Nanobody design against RNA polymerase subunit delta

A tyrosine on a helix marks the site examined here on DNA-directed RNA polymerase subunit delta from Bacillaceae. Around it lie both hydrophobic and polar side chains, most of them also on helices. Every structure and every statement about binding below came from computation, and none from experiment.

Target sequence: MSLRQLPKEELKEMSFIELAEQILEEKKQVTSFQDLLAEIGAILGLPKEETESKMIQFYTDLNIDGRFISLGDNTWGLRAWYPVDQIDEEVTHTVKTKRKKAKVVEEEEDFIDGGNCDVTDSL

Starting nanobody: QVQLQESGGGLVQAGGSLRLSCAASGRTDNIVTMAWFRQTPGKEREFVAAIPLKNGNPLYADSVKGRLTISRGNAKNTVSLQMNVLKPDDTAVYYCAAIVRVDSGSSLYWGQGTQVTVSS

Computed backbone of the complex, before any changes:
């Protein structure tokens, strides 16, 4: 059931973080913090002052909640949209930023060429 | 149980710069975000900037964007506010705040404030 179809009484019992998750699930696209906050305020019918007073708590919750991922420039998506292993995969790779390869062909993917060959057995 | 100590306030000429610092002490284990607010007499306390300590991605009020910069300090649970191109309208008491995770949610703790006065 979408947020637009829920009675306001049910919406008012949802936390900002719960609303944010549902907003992102419905939009299926990366969304700015400011847009999320504005949509939550609109859904709950909150005055701007009240929305701003809760902004820091909501921002804190986004930054610590594992369901969400920051994509730069204060934009947010759901972690479930991205493979978790790829997000955490940079733990042991020390060479990626040093291996700059001159690209003469735009179609070629730099990431694949070095990664698989060096991991031959358990380290 | 968290104590916050602001420092660095004072009198500065318009167009000048000032750097505020805030250090948290006491039960600091669960501080997640630190922030700055400010208050002019007769007005409500207004948000200035916040920074989550773990990832460092700051959030700013529109009124200060581009002029004020929040950053994590070198010491644990320390933040600073670099204030550039100050205007008389920036005159206020500046409060440090800490958001702390507790069992049933989070709590907000406040410092005692430091006065910033910007003269024309």
């Amino acid at each position: 059931m979408s947020l637009r179809q829920l009675p306001k009484e049910e919406l008012k019992e949802m936390s900002f973080i719960e609303l944010a998750e549902q907003i992102l699930e419905e939009k299926k696209q990366v969304t700015s913090f400011q847009d999320l906050l504005a949509e939550i305020g609109a859904i709950l019918g909150l005055p701007k002052e009240e929305t701003e007073s809760k902004m820091i708590q909501f921002y804190t919750d986004l930054n610590i909640d594992g369901r969400f991922i920051s994509l730069g420039d204060n934009t947010w998506g759901l972690r479930a949209w991205y493979p978790v292993d790829q997000i955490d995969e940079e733990v042991t790779h020390t060479v990626k930023t040093k291996r700059k390869k001159a690209k003469v062909v735009e179609e070629e993917e730099d990431f694949i060429d070095g990664g698989n060959c060096d991991v031959t057995d358990s380290l | 149980q968290v104590q916050l100590q602001e420092s660095g306030g004072g009198l500065v000429q318009a167009g000048g710069s000032l750097r505020l610092s805030c250090a948290a002490s006491g039960r600091t284990d669960n501080i997640v975000t630190m922030a700055w607010f400010r208050q002019t007499p007769g007005k409500e306390r207004e948000f200035v900037a916040a920074i989550p300590l773990k990832n460092g991605n700051p959030l700013y009020a529109d009124s200060v964007k581009g002029r004020l910069t929040i950053s994590r300090g070198n010491a644990k649970n320390t933040v600073s506010l670099q204030m550039n191109v100050l205007k008389p309208d920036d005159t206020a008491v500046y409060y440090c705040a800490a958001i702390v995770r507790v069992d049933s949610g989070s709590s907000l703790y406040w410092g005692q404030g430091t006065q910033v006065t910007v003269s024309s």

Residues are numbered sequentially along each chain, without an antibody numbering scheme. In the starting model, the binder's framework residues Phe37 and Phe47, with Ala50 and Ile99, lay against target Ile56, and Phe47 also reached target Met55. CDR2 ran past target Tyr59 and Asn63, CDR1 met target Thr60, and CDR3 made polar contacts with target Gln57 and Asp61. All substitutions were in the binder, and each trial was built on the running best and compared with it.

Trial 1. T33S/L59R/S106L changed a residue in each CDR. Binder Thr33 had hydrogen-bonded to target Thr60, binder Leu59 had rested against target Phe33 and Tyr59, and binder Ser106 had hydrogen-bonded to target Gln57. The calculation strongly disfavored the variant, and no reliable binding arrangement emerged. Putting a charge against aromatic rings and removing a hydrogen-bonding hydroxyl at 106 were both plausible costs, but this trial could not separate them.

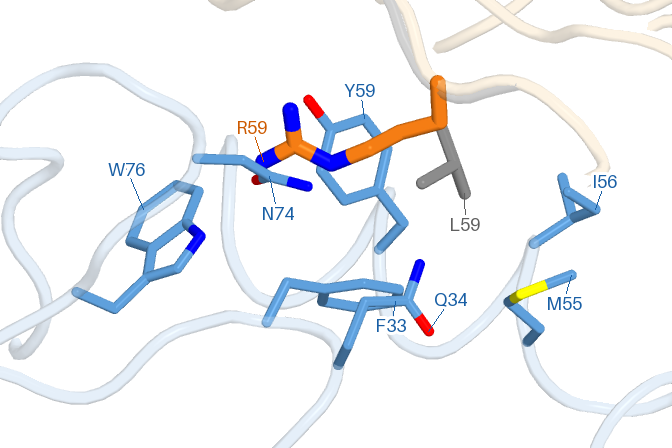
L59R, with the variant laid onto the earlier pose, is shown near target Phe33, Met55 and Tyr59, with the old side chain in gray, the new one in orange and target residues in blue. The close-ups each come from a single predicted structure, whose polar contacts are dashed; some don't hold up in repeat predictions, and the text doesn't count them.

Trial 2. T33S/P52L trimmed the binder threonine that bonded to target Thr60 and replaced the CDR2 proline lying against target Tyr59 and Asn63. Predicted affinity was essentially unchanged, so the starting design remained the running best. The pose shifted, but Ser33 kept the hydrogen bond, Leu52 touched the same partners as proline, and binder Ser106 gained a backbone hydrogen bond to target Gln57. Serine retains threonine's hydroxyl and leucine is nonpolar like proline, which probably explained the tolerance.

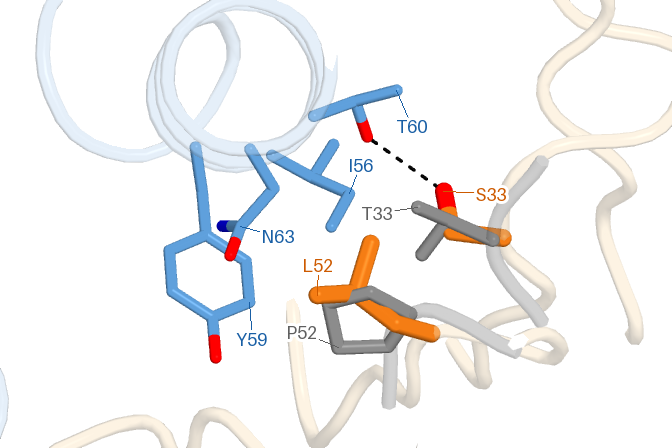
T33S and P52L are shown with target Ile56, Tyr59, Thr60 and Asn63.

Trial 3. P52M/L59S/R101S altered the binder proline beside target Tyr59 and Asn63, the leucine on target Phe33 and Tyr59, and the CDR3 arginine that formed a salt bridge with target Asp61. Predicted affinity was lower. In a shifted pose, Met52 preserved the proline's contacts, while Ser101 had no lasting partner. Ser59 still touched target Tyr59 and hydrogen-bonded to target Asn74, but no longer reached Phe33. The new bond apparently did not repay the loss of hydrophobic contact, the salt bridge, or both.

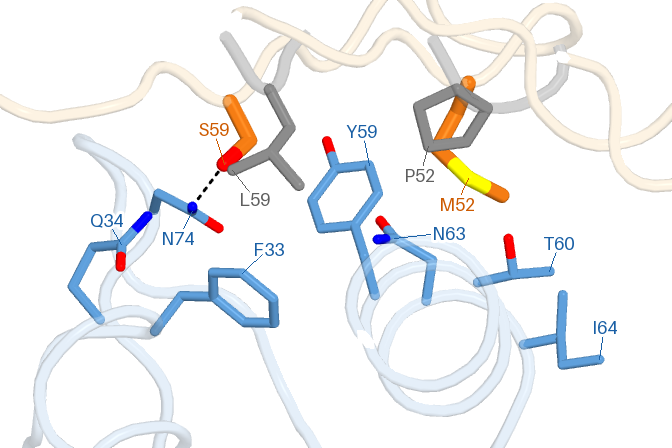
L59S and P52M are shown with target residues including Phe33, Tyr59, Asn63 and Asn74.

Trial 4. P52A alone shrank the binder residue that sat against target Tyr59 and Asn63. The calculation was indifferent to it, and it was not kept. The pose moved, and Ala52 touched only Asn63, suggesting that the proline's contact with the tyrosine contributed little or was offset by the movement.

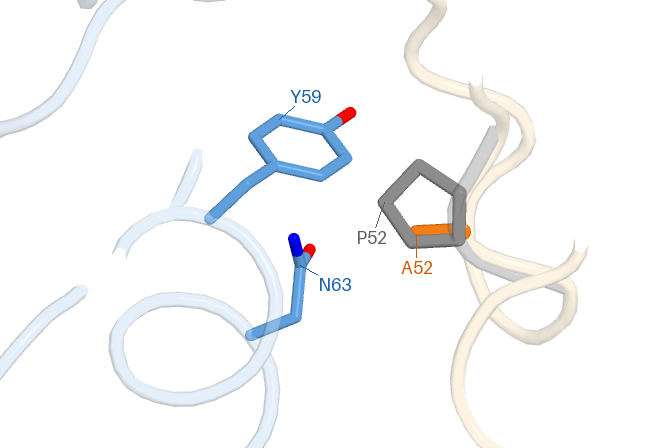
P52A is shown beside target Tyr59 and Asn63, with the old binder laid onto the new pose.

Trial 5. P52N/P58S/S106I replaced binder Pro52, against target Tyr59 and Asn63, and Pro58, which only grazed Tyr59, along with the serine bonded to target Gln57. This combination was disfavored by the calculation, and the binder could not be placed with confidence. Isoleucine has no side-chain group for hydrogen bonding, and losing both prolines may have loosened CDR2, but neither explanation was tested separately.

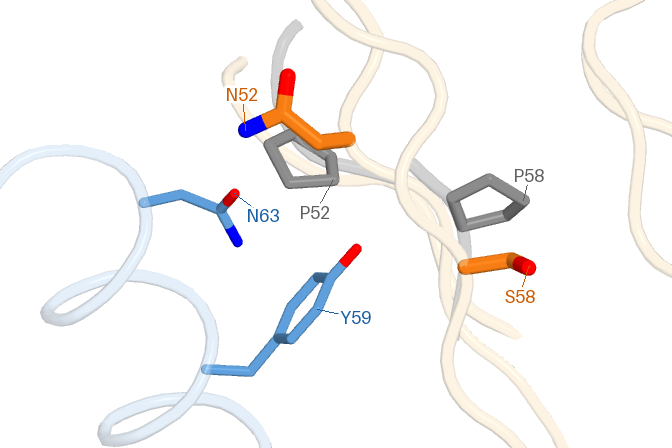
P52N and P58S are shown near target Tyr59 and Asn63.

Trial 6. I31L exchanged a CDR1 residue that had no persistent contact with the target for its isomer. Predicted affinity stayed about level, and the substitution was dropped. Although the pose shifted, Leu31 also stayed clear of the target, so there was little for it to gain or lose.

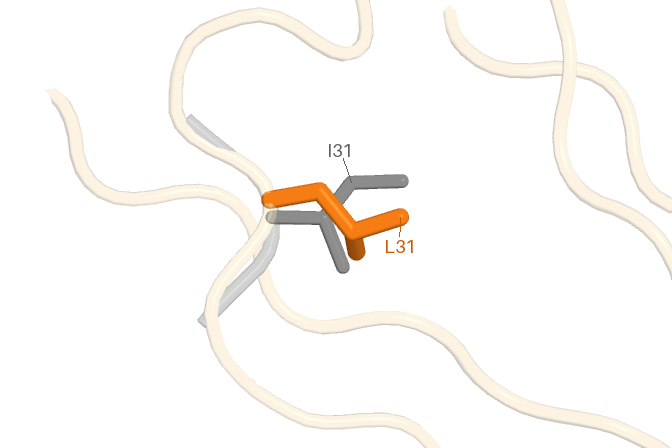
I31L is shown with the old binder laid onto the new pose and no target residue near enough to draw.

Trial 7. N57F put an aromatic ring in CDR2, where binder Asn57 had made a backbone hydrogen bond with target Tyr59. The calculation showed no real preference, leaving the starting design in place. Phe57 made the same bond and found no additional contact. A bond made through the backbone can survive a very different side chain, as it seemed to here.

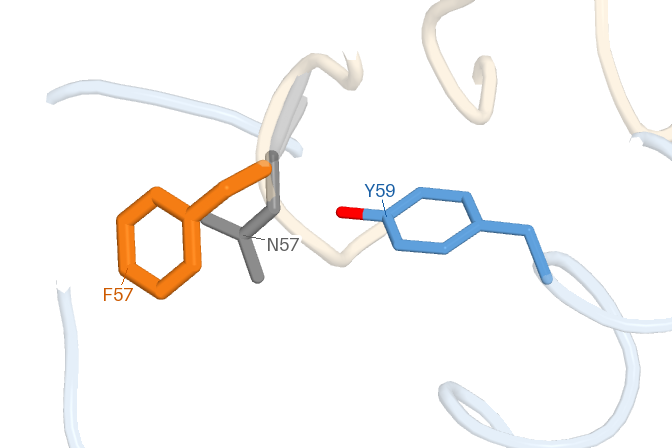
N57F is shown beside target Tyr59, with the old binder laid onto the new pose.

Trial 8. V32L/D103G lengthened the CDR1 valine that touched target Thr60 and removed a CDR3 aspartate with no regular target partner. Predicted affinity was higher, and this variant became the running best. Leu32 kept Thr60 and extended to target Ile64, while Gly103 remained out of contact. The added hydrophobic contact was the most visible explanation, though glycine may have helped by freeing the loop or removing a negative charge near an acidic target. The gain came even though binder Arg101 lost its salt bridge with target Asp61, so that pairing appeared dispensable.

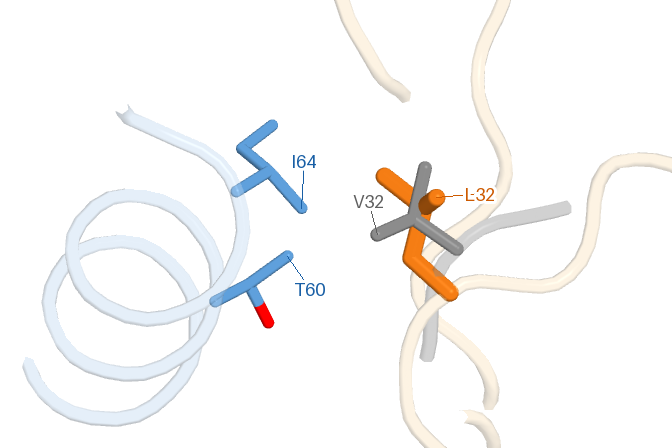
V32L is shown with target Thr60 and Ile64.

Trial 9. T33N changed only binder Thr33, which in the running best both hydrogen-bonded to target Thr60 and nestled against it. Predicted affinity fell sharply. Asn33 still made the hydrogen bond but lost the close nonpolar contact. Since serine had been tolerated in trial 2, the missing methyl group was unlikely to be the whole reason. More probably, the position suited a short hydroxyl side chain and the larger amide fitted poorly.

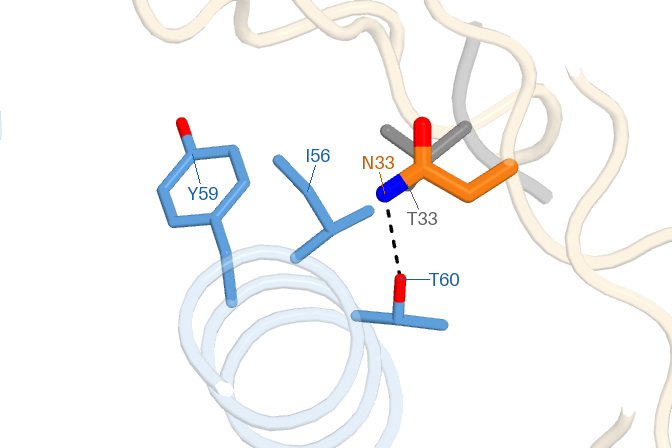
T33N is shown with target Ile56, Tyr59 and Thr60.

Trial 10. N55Q/L59S lengthened the binder asparagine that hydrogen-bonded to target Asn63 and shortened the leucine that now lay against target Phe33, Met55 and Tyr59. The pair was heavily disfavored by the calculation and yielded no trustworthy pose. Serine would leave that hydrophobic patch largely uncovered, and glutamine might overshoot its partner. Either could have contributed.

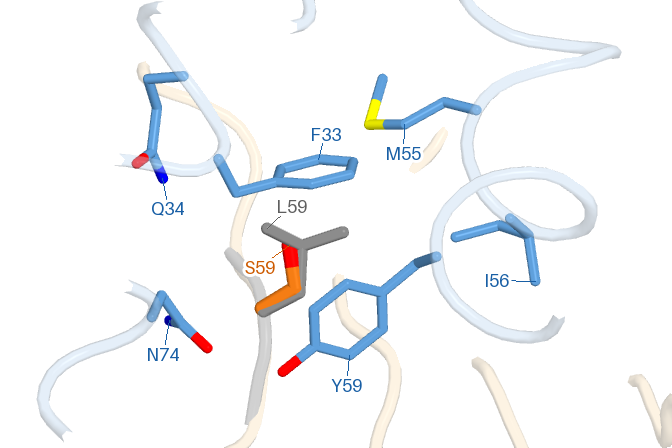
L59S is shown near target Phe33, Met55 and Tyr59, with the variant laid onto the earlier pose.

Trial 11. L59K altered only the binder leucine on target Phe33, Met55 and Tyr59. Predicted affinity was far lower, and the model no longer settled on a dependable pose. This isolated position 59 as sensitive. Lysine offers a hydrocarbon stem, but its flexibility and charged tip probably made it a poor substitute for a compact, branched side chain among aromatic rings and a methionine.

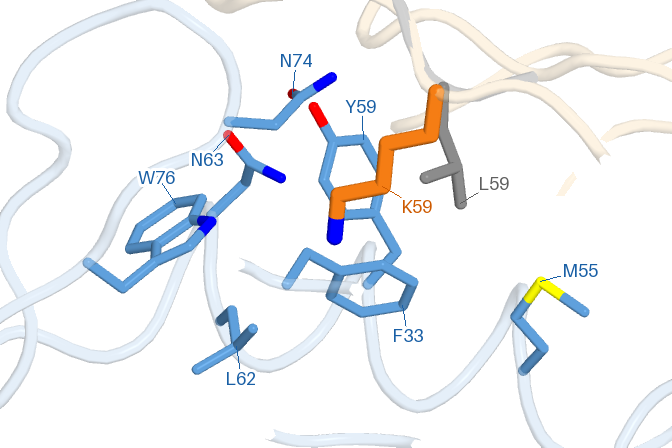
L59K is shown near target Phe33, Met55, Tyr59 and Trp76, with the variant laid onto the earlier pose.

Trial 12. T33Y/L59I enlarged the binder residue bonded to target Thr60 and moved the branch point of the one on target Phe33, Met55 and Tyr59. The calculation disfavored this by a wide margin, and the binder's placement was uncertain. Tyrosine may have been too bulky for position 33, consistent with the asparagine result. Isoleucine may also have had the wrong shape for the patch, but it was never tried alone.

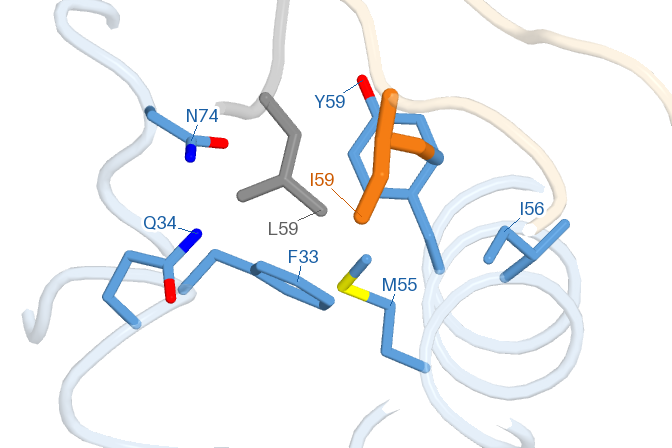
L59I is shown with target residues including Phe33, Met55, Ile56 and Tyr59.

Trial 13. L59R/S106Y placed arginine at the binder position covering target Phe33, Met55 and Tyr59, and tyrosine where serine had bonded to target Gln57. Much lower predicted affinity followed, with no credible pose. The result resembled that for lysine and fitted the idea that this patch resisted charged side chains, although the large ring at 106 could have added to the penalty.

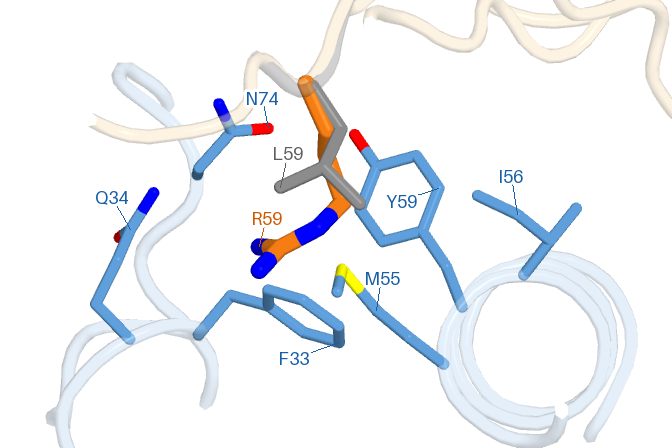
L59R is shown near target Phe33, Met55 and Tyr59, with the variant laid onto the earlier pose.

Trial 14. P52A again replaced the binder proline against target Tyr59 and Asn63, now in the design carrying V32L/D103G. The calculation favored it, and it joined the running best. Ala52 touched only Asn63, as in trial 4, but its neighbors made new contacts: binder Asn57 hydrogen-bonded to target Asn63, and the backbone of binder Pro58 bonded to target Tyr59. A smaller, less constrained residue may have let CDR2 settle against the helix. The contrast with trial 4 suggested that a substitution's value could depend on changes elsewhere.

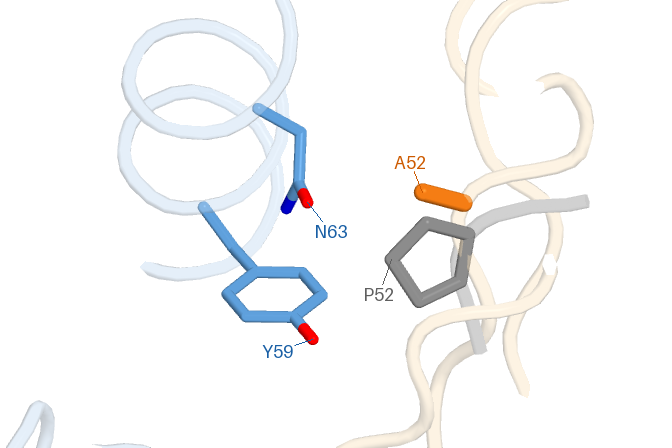
P52A is shown with target Tyr59 and Asn63.

Trial 15. P58T/S106N/L108E replaced the binder proline whose backbone bonded to target Tyr59, the serine bonded to target Gln57, and a CDR3 leucine with no consistent target contact. Predicted affinity rose, and all three were carried forward. Thr58 preserved the backbone bond. Asn106 gave up the hydrogen bond and only brushed target Gln57, Thr60 and Asp61, while Glu108 lightly touched Gln57. These contacts did not explain the gain, and no single substitution could be credited.

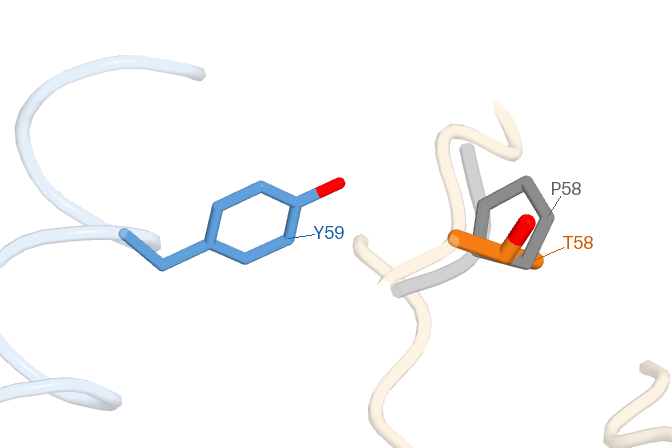
P58T is shown beside target Tyr59, with the old binder laid onto the new pose.

The best design overall carried V32L/P52A/P58T/D103G/S106N/L108E. Its predicted affinity was far higher than that of the start, and its interface was modelled with confidence.

Final nanobody: QVQLQESGGGLVQAGGSLRLSCAASGRTDNILTMAWFRQTPGKEREFVAAIALKNGNTLYADSVKGRLTISRGNAKNTVSLQMNVLKPDDTAVYYCAAIVRVGSGNSEYWGQGTQVTVSS

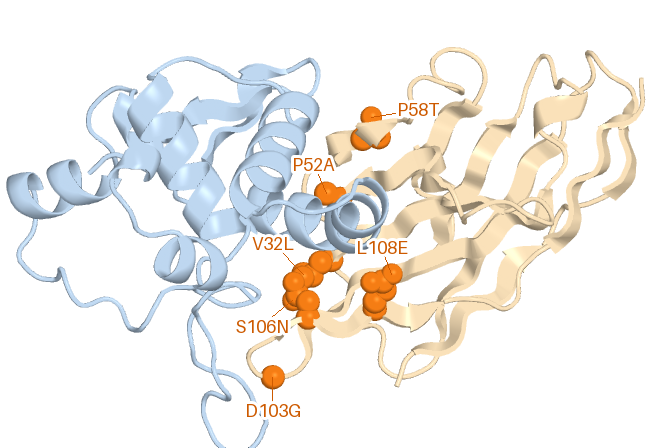
The whole final complex is shown with the target in pale blue, the binder in pale orange and the side chains that differ from the start as orange spheres.

The predictions favored a binder that covered the target's hydrophobic surface and lined its helix with hydrogen bonds. Target Phe33 and Tyr59 were best served by leucine at binder position 59. Every variant that replaced it was disfavored, though only lysine was tested alone. Target Ile56 was enclosed by binder Ala35, Phe37, Phe47 and Ile99, a nonpolar group that was never varied. At target Thr60, the calculation preferred a small hydroxyl residue at binder position 33, and the favored designs had leucine at 32 reaching on to target Ile64.

In CDR2, the favored arrangement had alanine at 52, Asn55 and Asn57 bonded to target Asn63, and backbone bonds from positions 57 and 58 to target Tyr59. Neither the salt bridge to target Asp61 nor the hydrogen bond to target Gln57 was needed for the best prediction. Binder Glu44 ended up close to the like-charged target Glu49, a possible liability that went untested. The choices the predictions argued against were charged or small polar residues at binder position 59, side chains larger than threonine at 33 and, less certainly because they always came with other substitutions, bulky hydrophobic residues at 106.